Mutational analysis of a nanobody against a bacterial ArsR-type helix-turn-helix protein

The target, a bacterial HTH ArsR-type domain-containing protein, had the sequence: MDPWVFERAARVIRVLGHPLRLRILESLEIGERNVADLQDELEANQAVISQQLAILRAEDVVAARRDGPRGYYRIIEPKVSHILDCIRQCDLPGRNDLIPLAGLAVLGAGVGDRSDGPDGPPGRRPHP

The starting binder was a 112-residue nanobody (VHH): EVQLVESGGGLVQAGGSLRLSCVASGITIENYVMAWYRQPPGNERDWVATILGDRIGYADSVKGRFTVSRDNAKNTLYLQMNSLEPEDTATYYCWDLWNDIWGQGTLVTVSS

A model of the two together, with the target as the first chain:
Amino acid sequence: MDPWVFERAARVIRVLGHPLRLRILESLEIGERNVADLQDELEANQAVISQQLAILRAEDVVAARRDGPRGYYRIIEPKVSHILDCIRQCDLPGRNDLIPLAGLAVLGAGVGDRSDGPDGPPGRRPHP
Amino acid sequence: EVQLVESGGGLVQAGGSLRLSCVASGITIENYVMAWYRQPPGNERDWVATILGDRIGYADSVKGRFTVSRDNAKNTLYLQMNSLEPEDTATYYCWDLWNDIWGQGTLVTVSS
Repeated sequence: MDPWVFERAARVIRVLGHPLRLRILESLEIGERNVADLQDELEANQAVISQQLAILRAEDVVAARRDGPRGYYRIIEPKVSHILDCIRQCDLPGRNDLIPLAGLAVLGAGVGDRSDGPDGPPGRRPHP
Repeated sequence: EVQLVESGGGLVQAGGSLRLSCVASGITIENYVMAWYRQPPGNERDWVATILGDRIGYADSVKGRFTVSRDNAKNTLYLQMNSLEPEDTATYYCWDLWNDIWGQGTLVTVSS
């Protein structure tokens, strides 16, 4: 694999390592948005949204289109949508998934040595 | 190898309705981010609607009038357009975000 591919992938992954940027991208996944749309949807102020969009744009993850005084954004890095899909299907621990006792939460309280076969994690089915 | 073919465009009176189809081959549209765009005469392409799974987004100018749907058995994306206005006159395109593939477009003309 070309080393340039890894350099590009690493930059994209680094830019995605921010919760607000992920939420912005999830919103843009289902349509074009301007800053006001994102501000309302994500309950964040305009300056913060604009700053995050500038970061995404600098890495060519999103592009802006002007419509008069308003700038509309869309995703131009298709791999972002693939990564978001993986995250939606990923079986990540949440606050409610952790058991209070140290160590036992990681074991999943596996009292069940079950022979009924493991089901796939929730959300592993092909998403329509 | 991925192809998107739009159809269903035509001439319609203001206030009328029209349904566009986008038949896909080479992908299973159920699993993809699919969108409708339109290009009014002499203008750039404007976003109309996007569907991903059960999530659907619409441009403000078409909310309440246009409906996106999908028939997975026919691998076809639909755009139901109601209460059409002359400003809806455009060539309508189907887009697959993940492969960055566009169809050839289908012309919709709304007369006053």

The site comprised the target's helical residues Glu26, Ser27, Glu29, Ile30, Pro78, Ser81, His82, Asp85 and Arg88, strand residues Arg65, Arg74 and Ile75, and loop residues Gly31, Glu32 and Arg33. Numbering is sequential along each chain, without an antibody scheme. All structures and effects on binding were computed, not measured. Each variant was made from, and compared with, the best design so far, termed the current lead. The first was the starting nanobody, which could not be placed reliably on the target.

1. The modeled complex suggested that Thr50Ser, in CDR2, tightened binding relative to the starting design. The nanobody now adopted a defined position, with Ser50 against target Ile30. Serine retains threonine's hydroxyl without its methyl group, which may have eased a close fit. This variant became the current lead.

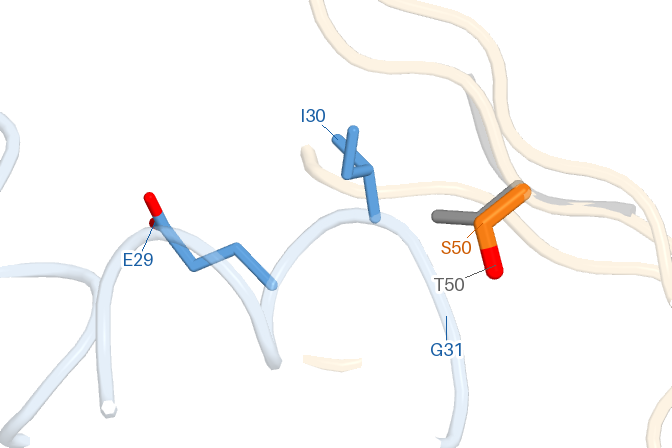
Thr50Ser near target Glu29, Ile30 and Gly31, with the old side chain gray, the new orange and target residues blue, as in all close-ups. Dashes in these pictures mark polar contacts in a single prediction; the text goes by what most predictions agree on, which may be fewer bonds.

2. Predicted binding of the CDR2 variant Ile56Phe paralleled that of the current lead. Both side chains only grazed target Ile30, so the aromatic ring apparently found little to cover. Framework Tyr37 gained contact with target Arg74 without evident benefit, and Ile56 was retained.

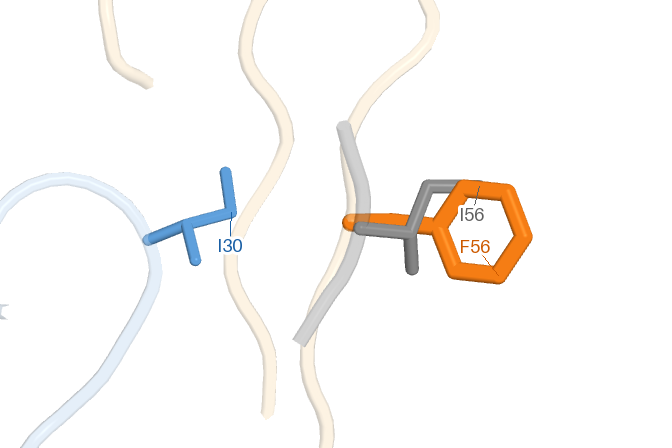
Ile56Phe beside target Ile30.

3. For Leu97Glu, in CDR3, computed affinity was far lower than for the current lead. Leucine had rested against target Ile75 and Ser81, whereas the glutamate variant gave no reliable complex. Burying a carboxylate against isoleucine would be costly, a plausible reason for the loss. Leu97 was kept.

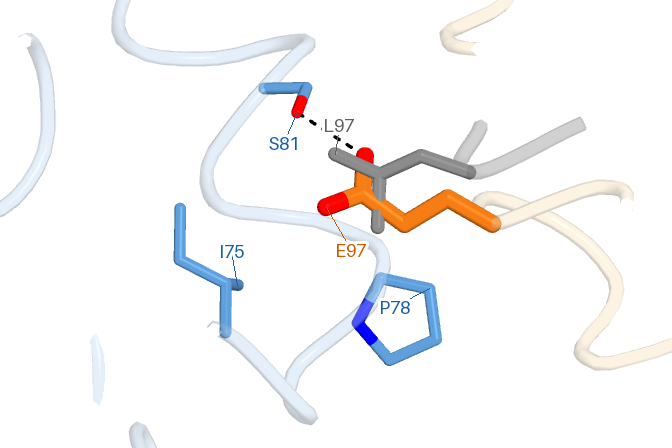
Leu97Glu with target Ile75, Pro78 and Ser81.

4. The predicted effect of Ile56His, judged against the current lead, was neutral. Histidine brushed target Ile30 as isoleucine had, while binder Leu52 gained contact with target Glu29. Tolerance of aliphatic, aromatic and polar residues suggested that position 56 was peripheral. The lead was unchanged.

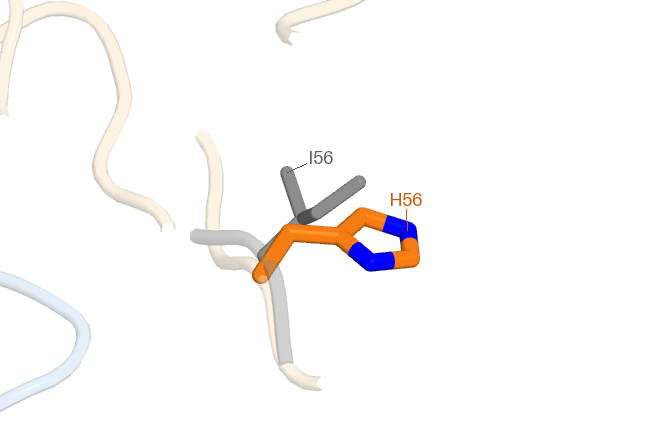
Ile56His, with no target residue close enough to be drawn.

5. The variant combining Thr28Ser and Val33Ala in CDR1 with Ile56Leu looked, in the model, like a better binder than the current lead. Position 28 had no persistent target contact before or after, and position 56 still skimmed target Ile30. Val33 had packed against target Glu29; the smaller alanine scarcely reached it, while binder Leu52 gained contact with that glutamate. This contact had also appeared with Ile56His without benefit, so the contacts offered no clear explanation. No mutation could be credited alone, and all three were carried forward.

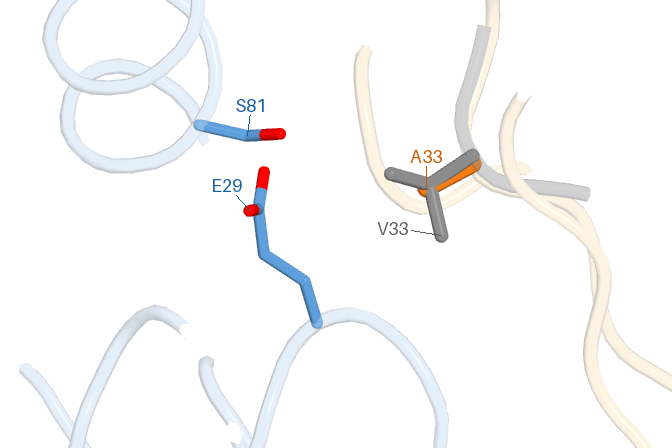
Val33Ala with target Glu29 and Ser81.

6. Modeling suggested that Ala33Val, Arg55Leu and Leu97Gly together greatly loosened binding relative to the current lead. No dependable arrangement remained. Ala33 had made only marginal contact with target Glu29, but Arg55, in CDR2, had hydrogen-bonded to the backbone of target Glu26 and lain against Ile30, despite the nearby like charge of target Arg88. A leucine side chain cannot donate that bond, and glycine at 97 removed the side chain covering target Ile75 and Ser81. Either loss could have mattered, and the variant was discarded.

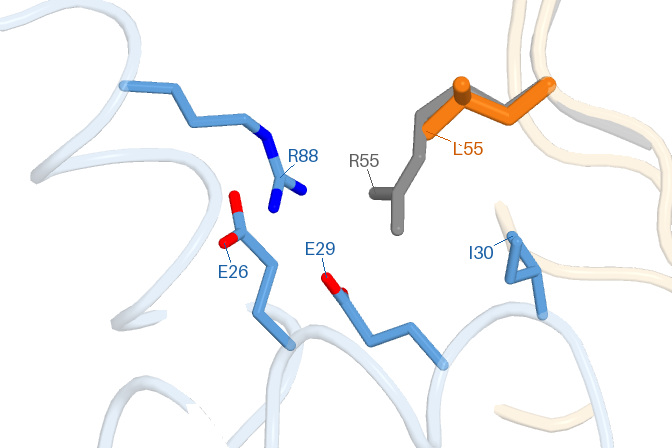
Arg55Leu, overlaid on the earlier design's pose, with target Glu26, Glu29, Ile30 and Arg88.

7. In predicted binding, the Gly57Trp, Trp95Tyr and Trp98Thr variant fell far short of the current lead. Its position on the target became uncertain. Gly57 in CDR2 had lightly touched target Ile30, and Trp95 in CDR3 had grazed Arg74 and Ile75. Trp98 had been more engaged, hydrogen-bonding to target Ser81 and lying across Ser81, His82 and Asp85. Threonine could hardly replace that broad indole surface, although added bulk at 57 or the smaller ring at 95 may also have contributed. None was retained.

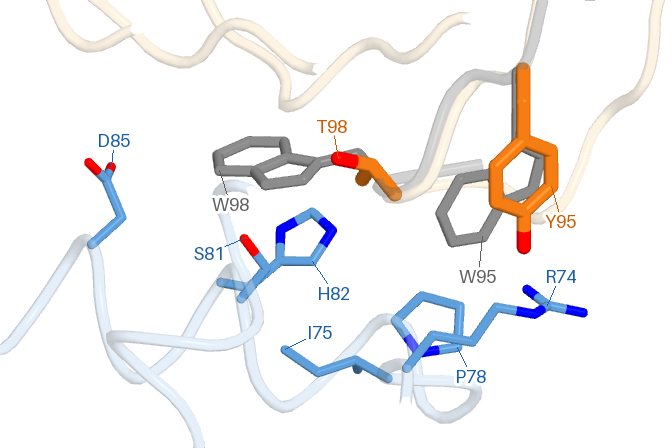
Trp98Thr and Trp95Tyr, overlaid on the earlier design's pose, with target Arg74, Ile75, Pro78, Ser81, His82 and Asp85.

8. With Ala33Trp, expected affinity was far below that of the current lead. Alanine had just reached target Glu29, and tryptophan left no credible complex. Since both alanine and valine had been accommodated, the indole was probably too large for the space. Ala33 remained.

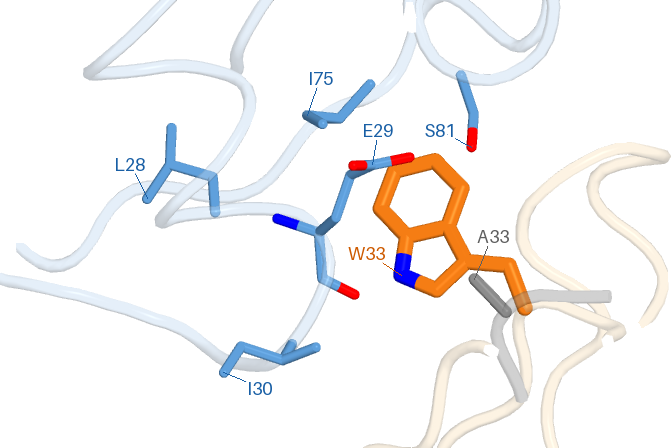
Ala33Trp, overlaid on the earlier design's pose, with target Leu28, Glu29, Ile30, Ile75 and Ser81.

9. The computed effect of Ser50Ala on binding was a reduction from the current lead. Serine had sat against target Ile30, but the alanine variant could not be placed with confidence. The hydroxyl therefore seemed useful, although no hydrogen bond from it to the target explained why. Ser50 was kept.

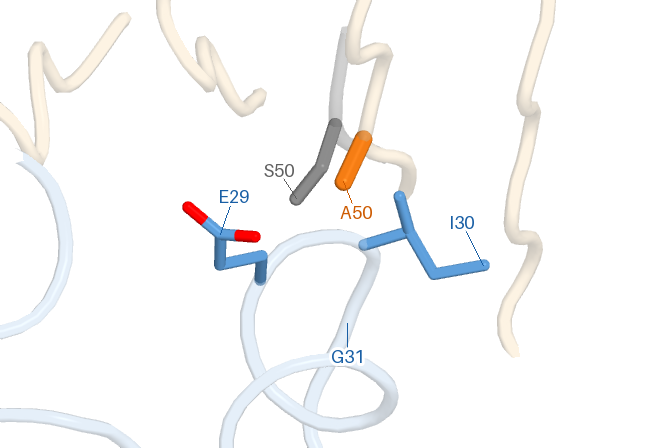
Ser50Ala near target Glu29, Ile30 and Gly31.

10. The CDR2 variant Leu52Val was predicted to be a worse binder than the current lead. Valine contacted target Glu29 and Ile30 as leucine had, but the nanobody shifted, and its Leu97 exchanged contact with target Ile75 for Pro78. The shorter side chain may have maintained its own contacts at the expense of CDR3 packing. Leu52 was retained.

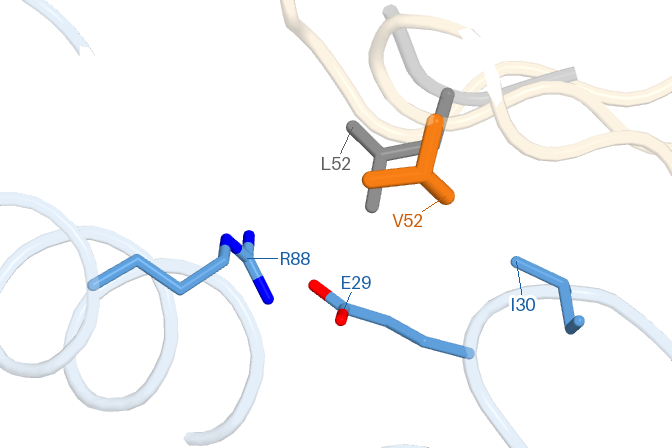
Leu52Val with target Glu29, Ile30 and Arg88.

11. The model indicated that Ser50Asn weakened binding relative to the current lead. Asparagine kept serine's contact with target Ile30, reached Gly31 and hydrogen-bonded to the backbone of Glu29. However, binder Arg55 lost its hydrogen bond to the target's Glu26 backbone. The larger residue thus appeared to gain local contacts by disturbing a more useful one, and it was not adopted.

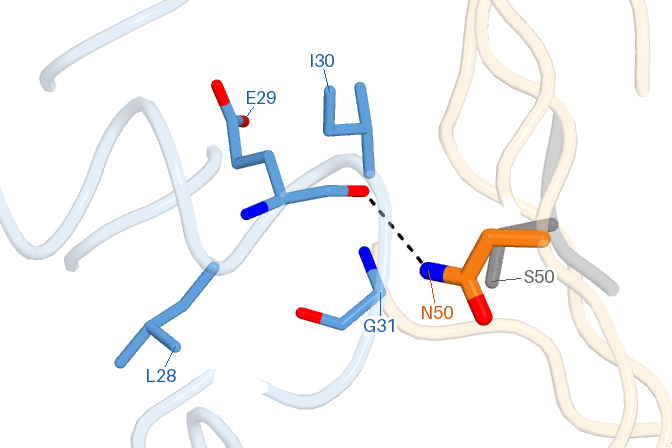
Ser50Asn with target Leu28, Glu29, Ile30 and Gly31.

12. The Ser50Pro, Leu52Asp and Arg55His variant greatly underperformed the current lead in computed binding. No reliable complex formed, whereas all three original residues had contacted target Ile30. Proline removed the hydroxyl and constrained the backbone, aspartate brought negative charge toward target Glu29, and histidine lacked arginine's reach toward the Glu26 backbone. These possible causes could not be separated, and the lead stood.

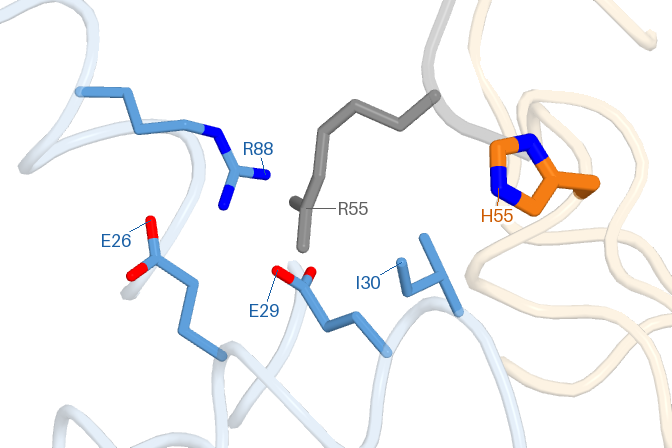
Arg55His, overlaid on the earlier design's pose, with target Glu26, Glu29, Ile30 and Arg88.

13. For Ala33Asn, Ser50Glu and Leu97Val together, predicted affinity was much lower than for the current lead. The original residues had touched target Glu29, Ile30, and the Ile75 and Ser81 pair, respectively; the variant had no well-defined placement. Larger polar groups at 33 and 50 may have crowded this acidic region, and valine may have been too short to replace leucine. All three mutations were dropped.

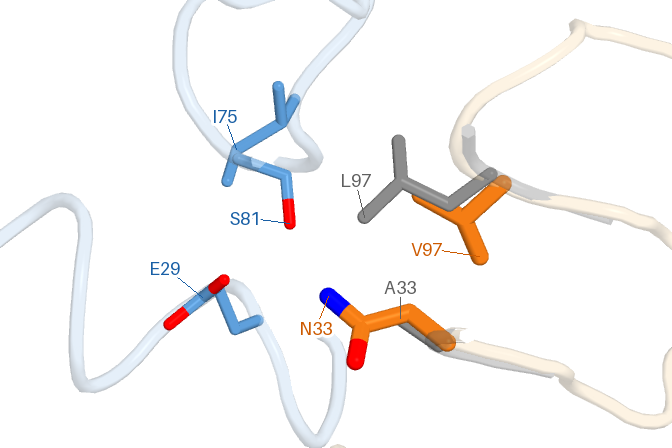
Leu97Val and Ala33Asn, overlaid on the earlier design's pose, with target Glu29, Ile75 and Ser81.

14. The modeled effect of Tyr32His, in CDR1, was a large improvement in binding over the current lead. Neither residue made persistent contact with the target, so direct contacts did not explain the gain. An indirect influence on loop conformation was possible but unproven. This variant became the current lead.

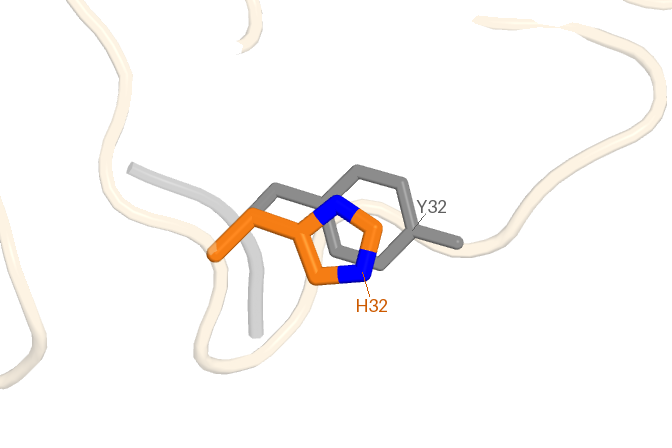
Tyr32His, with no target residue near enough to be drawn.

15. Leu97Gly alone looked, by computation, like a far worse binder than the current lead. Leucine's packing against target Ile75 and Ser81 gave way to an uncertain complex. Together with Leu97Glu, this suggested that the position needed a substantial nonpolar side chain, since both removing it and introducing charge were damaging. Leu97 was kept.

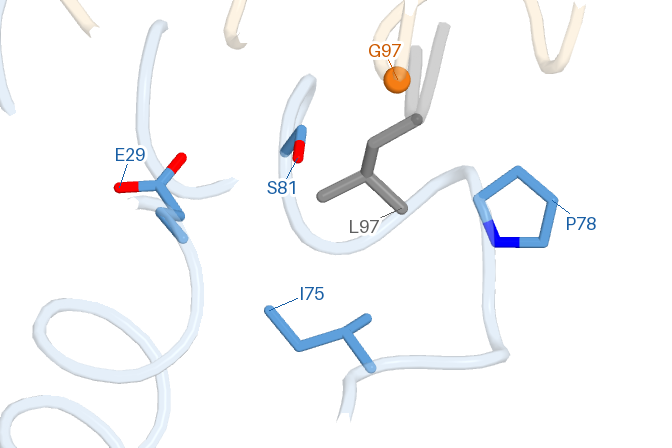
Leu97Gly with target Glu29, Ile75, Pro78 and Ser81.

16. The modeled complex suggested that Ala33Val, Ser50Thr and Leu56Ile, which restored three starting residues, greatly loosened binding relative to the current lead. Valine pressed against target Glu29, where alanine had only brushed Glu29 and Ser81. Positions 50 and 56 kept their contacts with target Ile30, but binder Arg55 lost its hydrogen bond to the Glu26 backbone, as with Ser50Asn. Added bulk at 33 or 50 may have displaced CDR2, although neither mutation was isolated here. The variant was set aside.

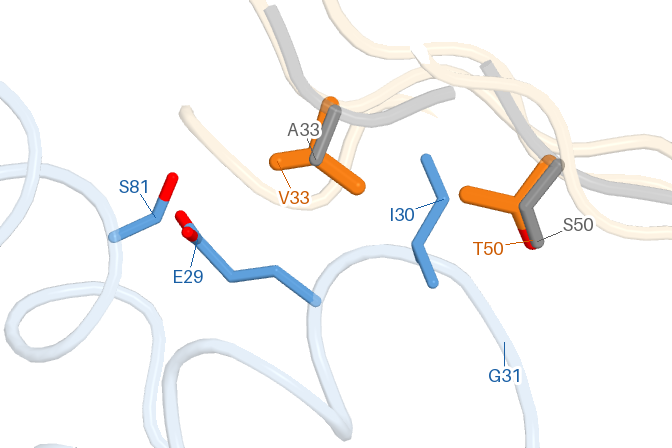
Ser50Thr and Ala33Val with target Glu29, Ile30, Gly31 and Ser81.

The best design overall was variant 14, carrying Thr28Ser, Tyr32His, Val33Ala, Thr50Ser and Ile56Leu. It had a confidently modeled interface and was predicted to bind far better than the starting nanobody.

Its sequence was: EVQLVESGGGLVQAGGSLRLSCVASGISIENHAMAWYRQPPGNERDWVASILGDRLGYADSVKGRFTVSRDNAKNTLYLQMNSLEPEDTATYYCWDLWNDIWGQGTLVTVSS

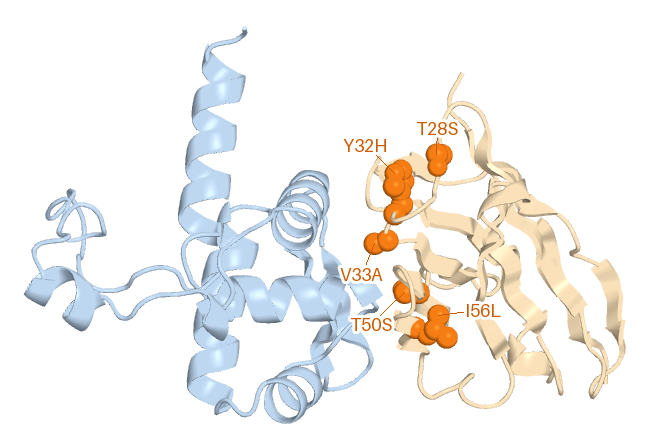
The final complex, with the target pale blue, the binder pale orange and side chains differing from the start as orange spheres.

The predictions favored a binder that engaged two neighboring target surfaces. At Glu26, Glu29 and Ile30, they preferred a small hydroxyl-bearing serine at binder position 50 and leucine over valine at 52. The long Arg55 supplied a backbone hydrogen bond whose loss repeatedly accompanied weaker predicted binding. On the second surface, nonpolar Leu97 covered target Ile75 and Ser81, while aromatic Trp98 spanned Ser81, His82 and Asp85, hydrogen-bonding to His82 in the final model. Arg55 and Trp98 were only mutated in combinations, so their importance remained an inference.

Further contacts, never tested by mutation, joined binder Asp100 to target Pro78 and framework Trp47 to Gly31 and Glu32. Framework Tyr37 hydrogen-bonded to target Glu32, and Asp46 formed a salt bridge with target Arg65. The predictions also favored histidine over tyrosine at 32 and a small residue at 33, while position 56 was permissive. They argued against a bulky ring at 33, enlarging Ser50 or removing its hydroxyl, shortening Leu52, and placing glutamate or glycine at 97.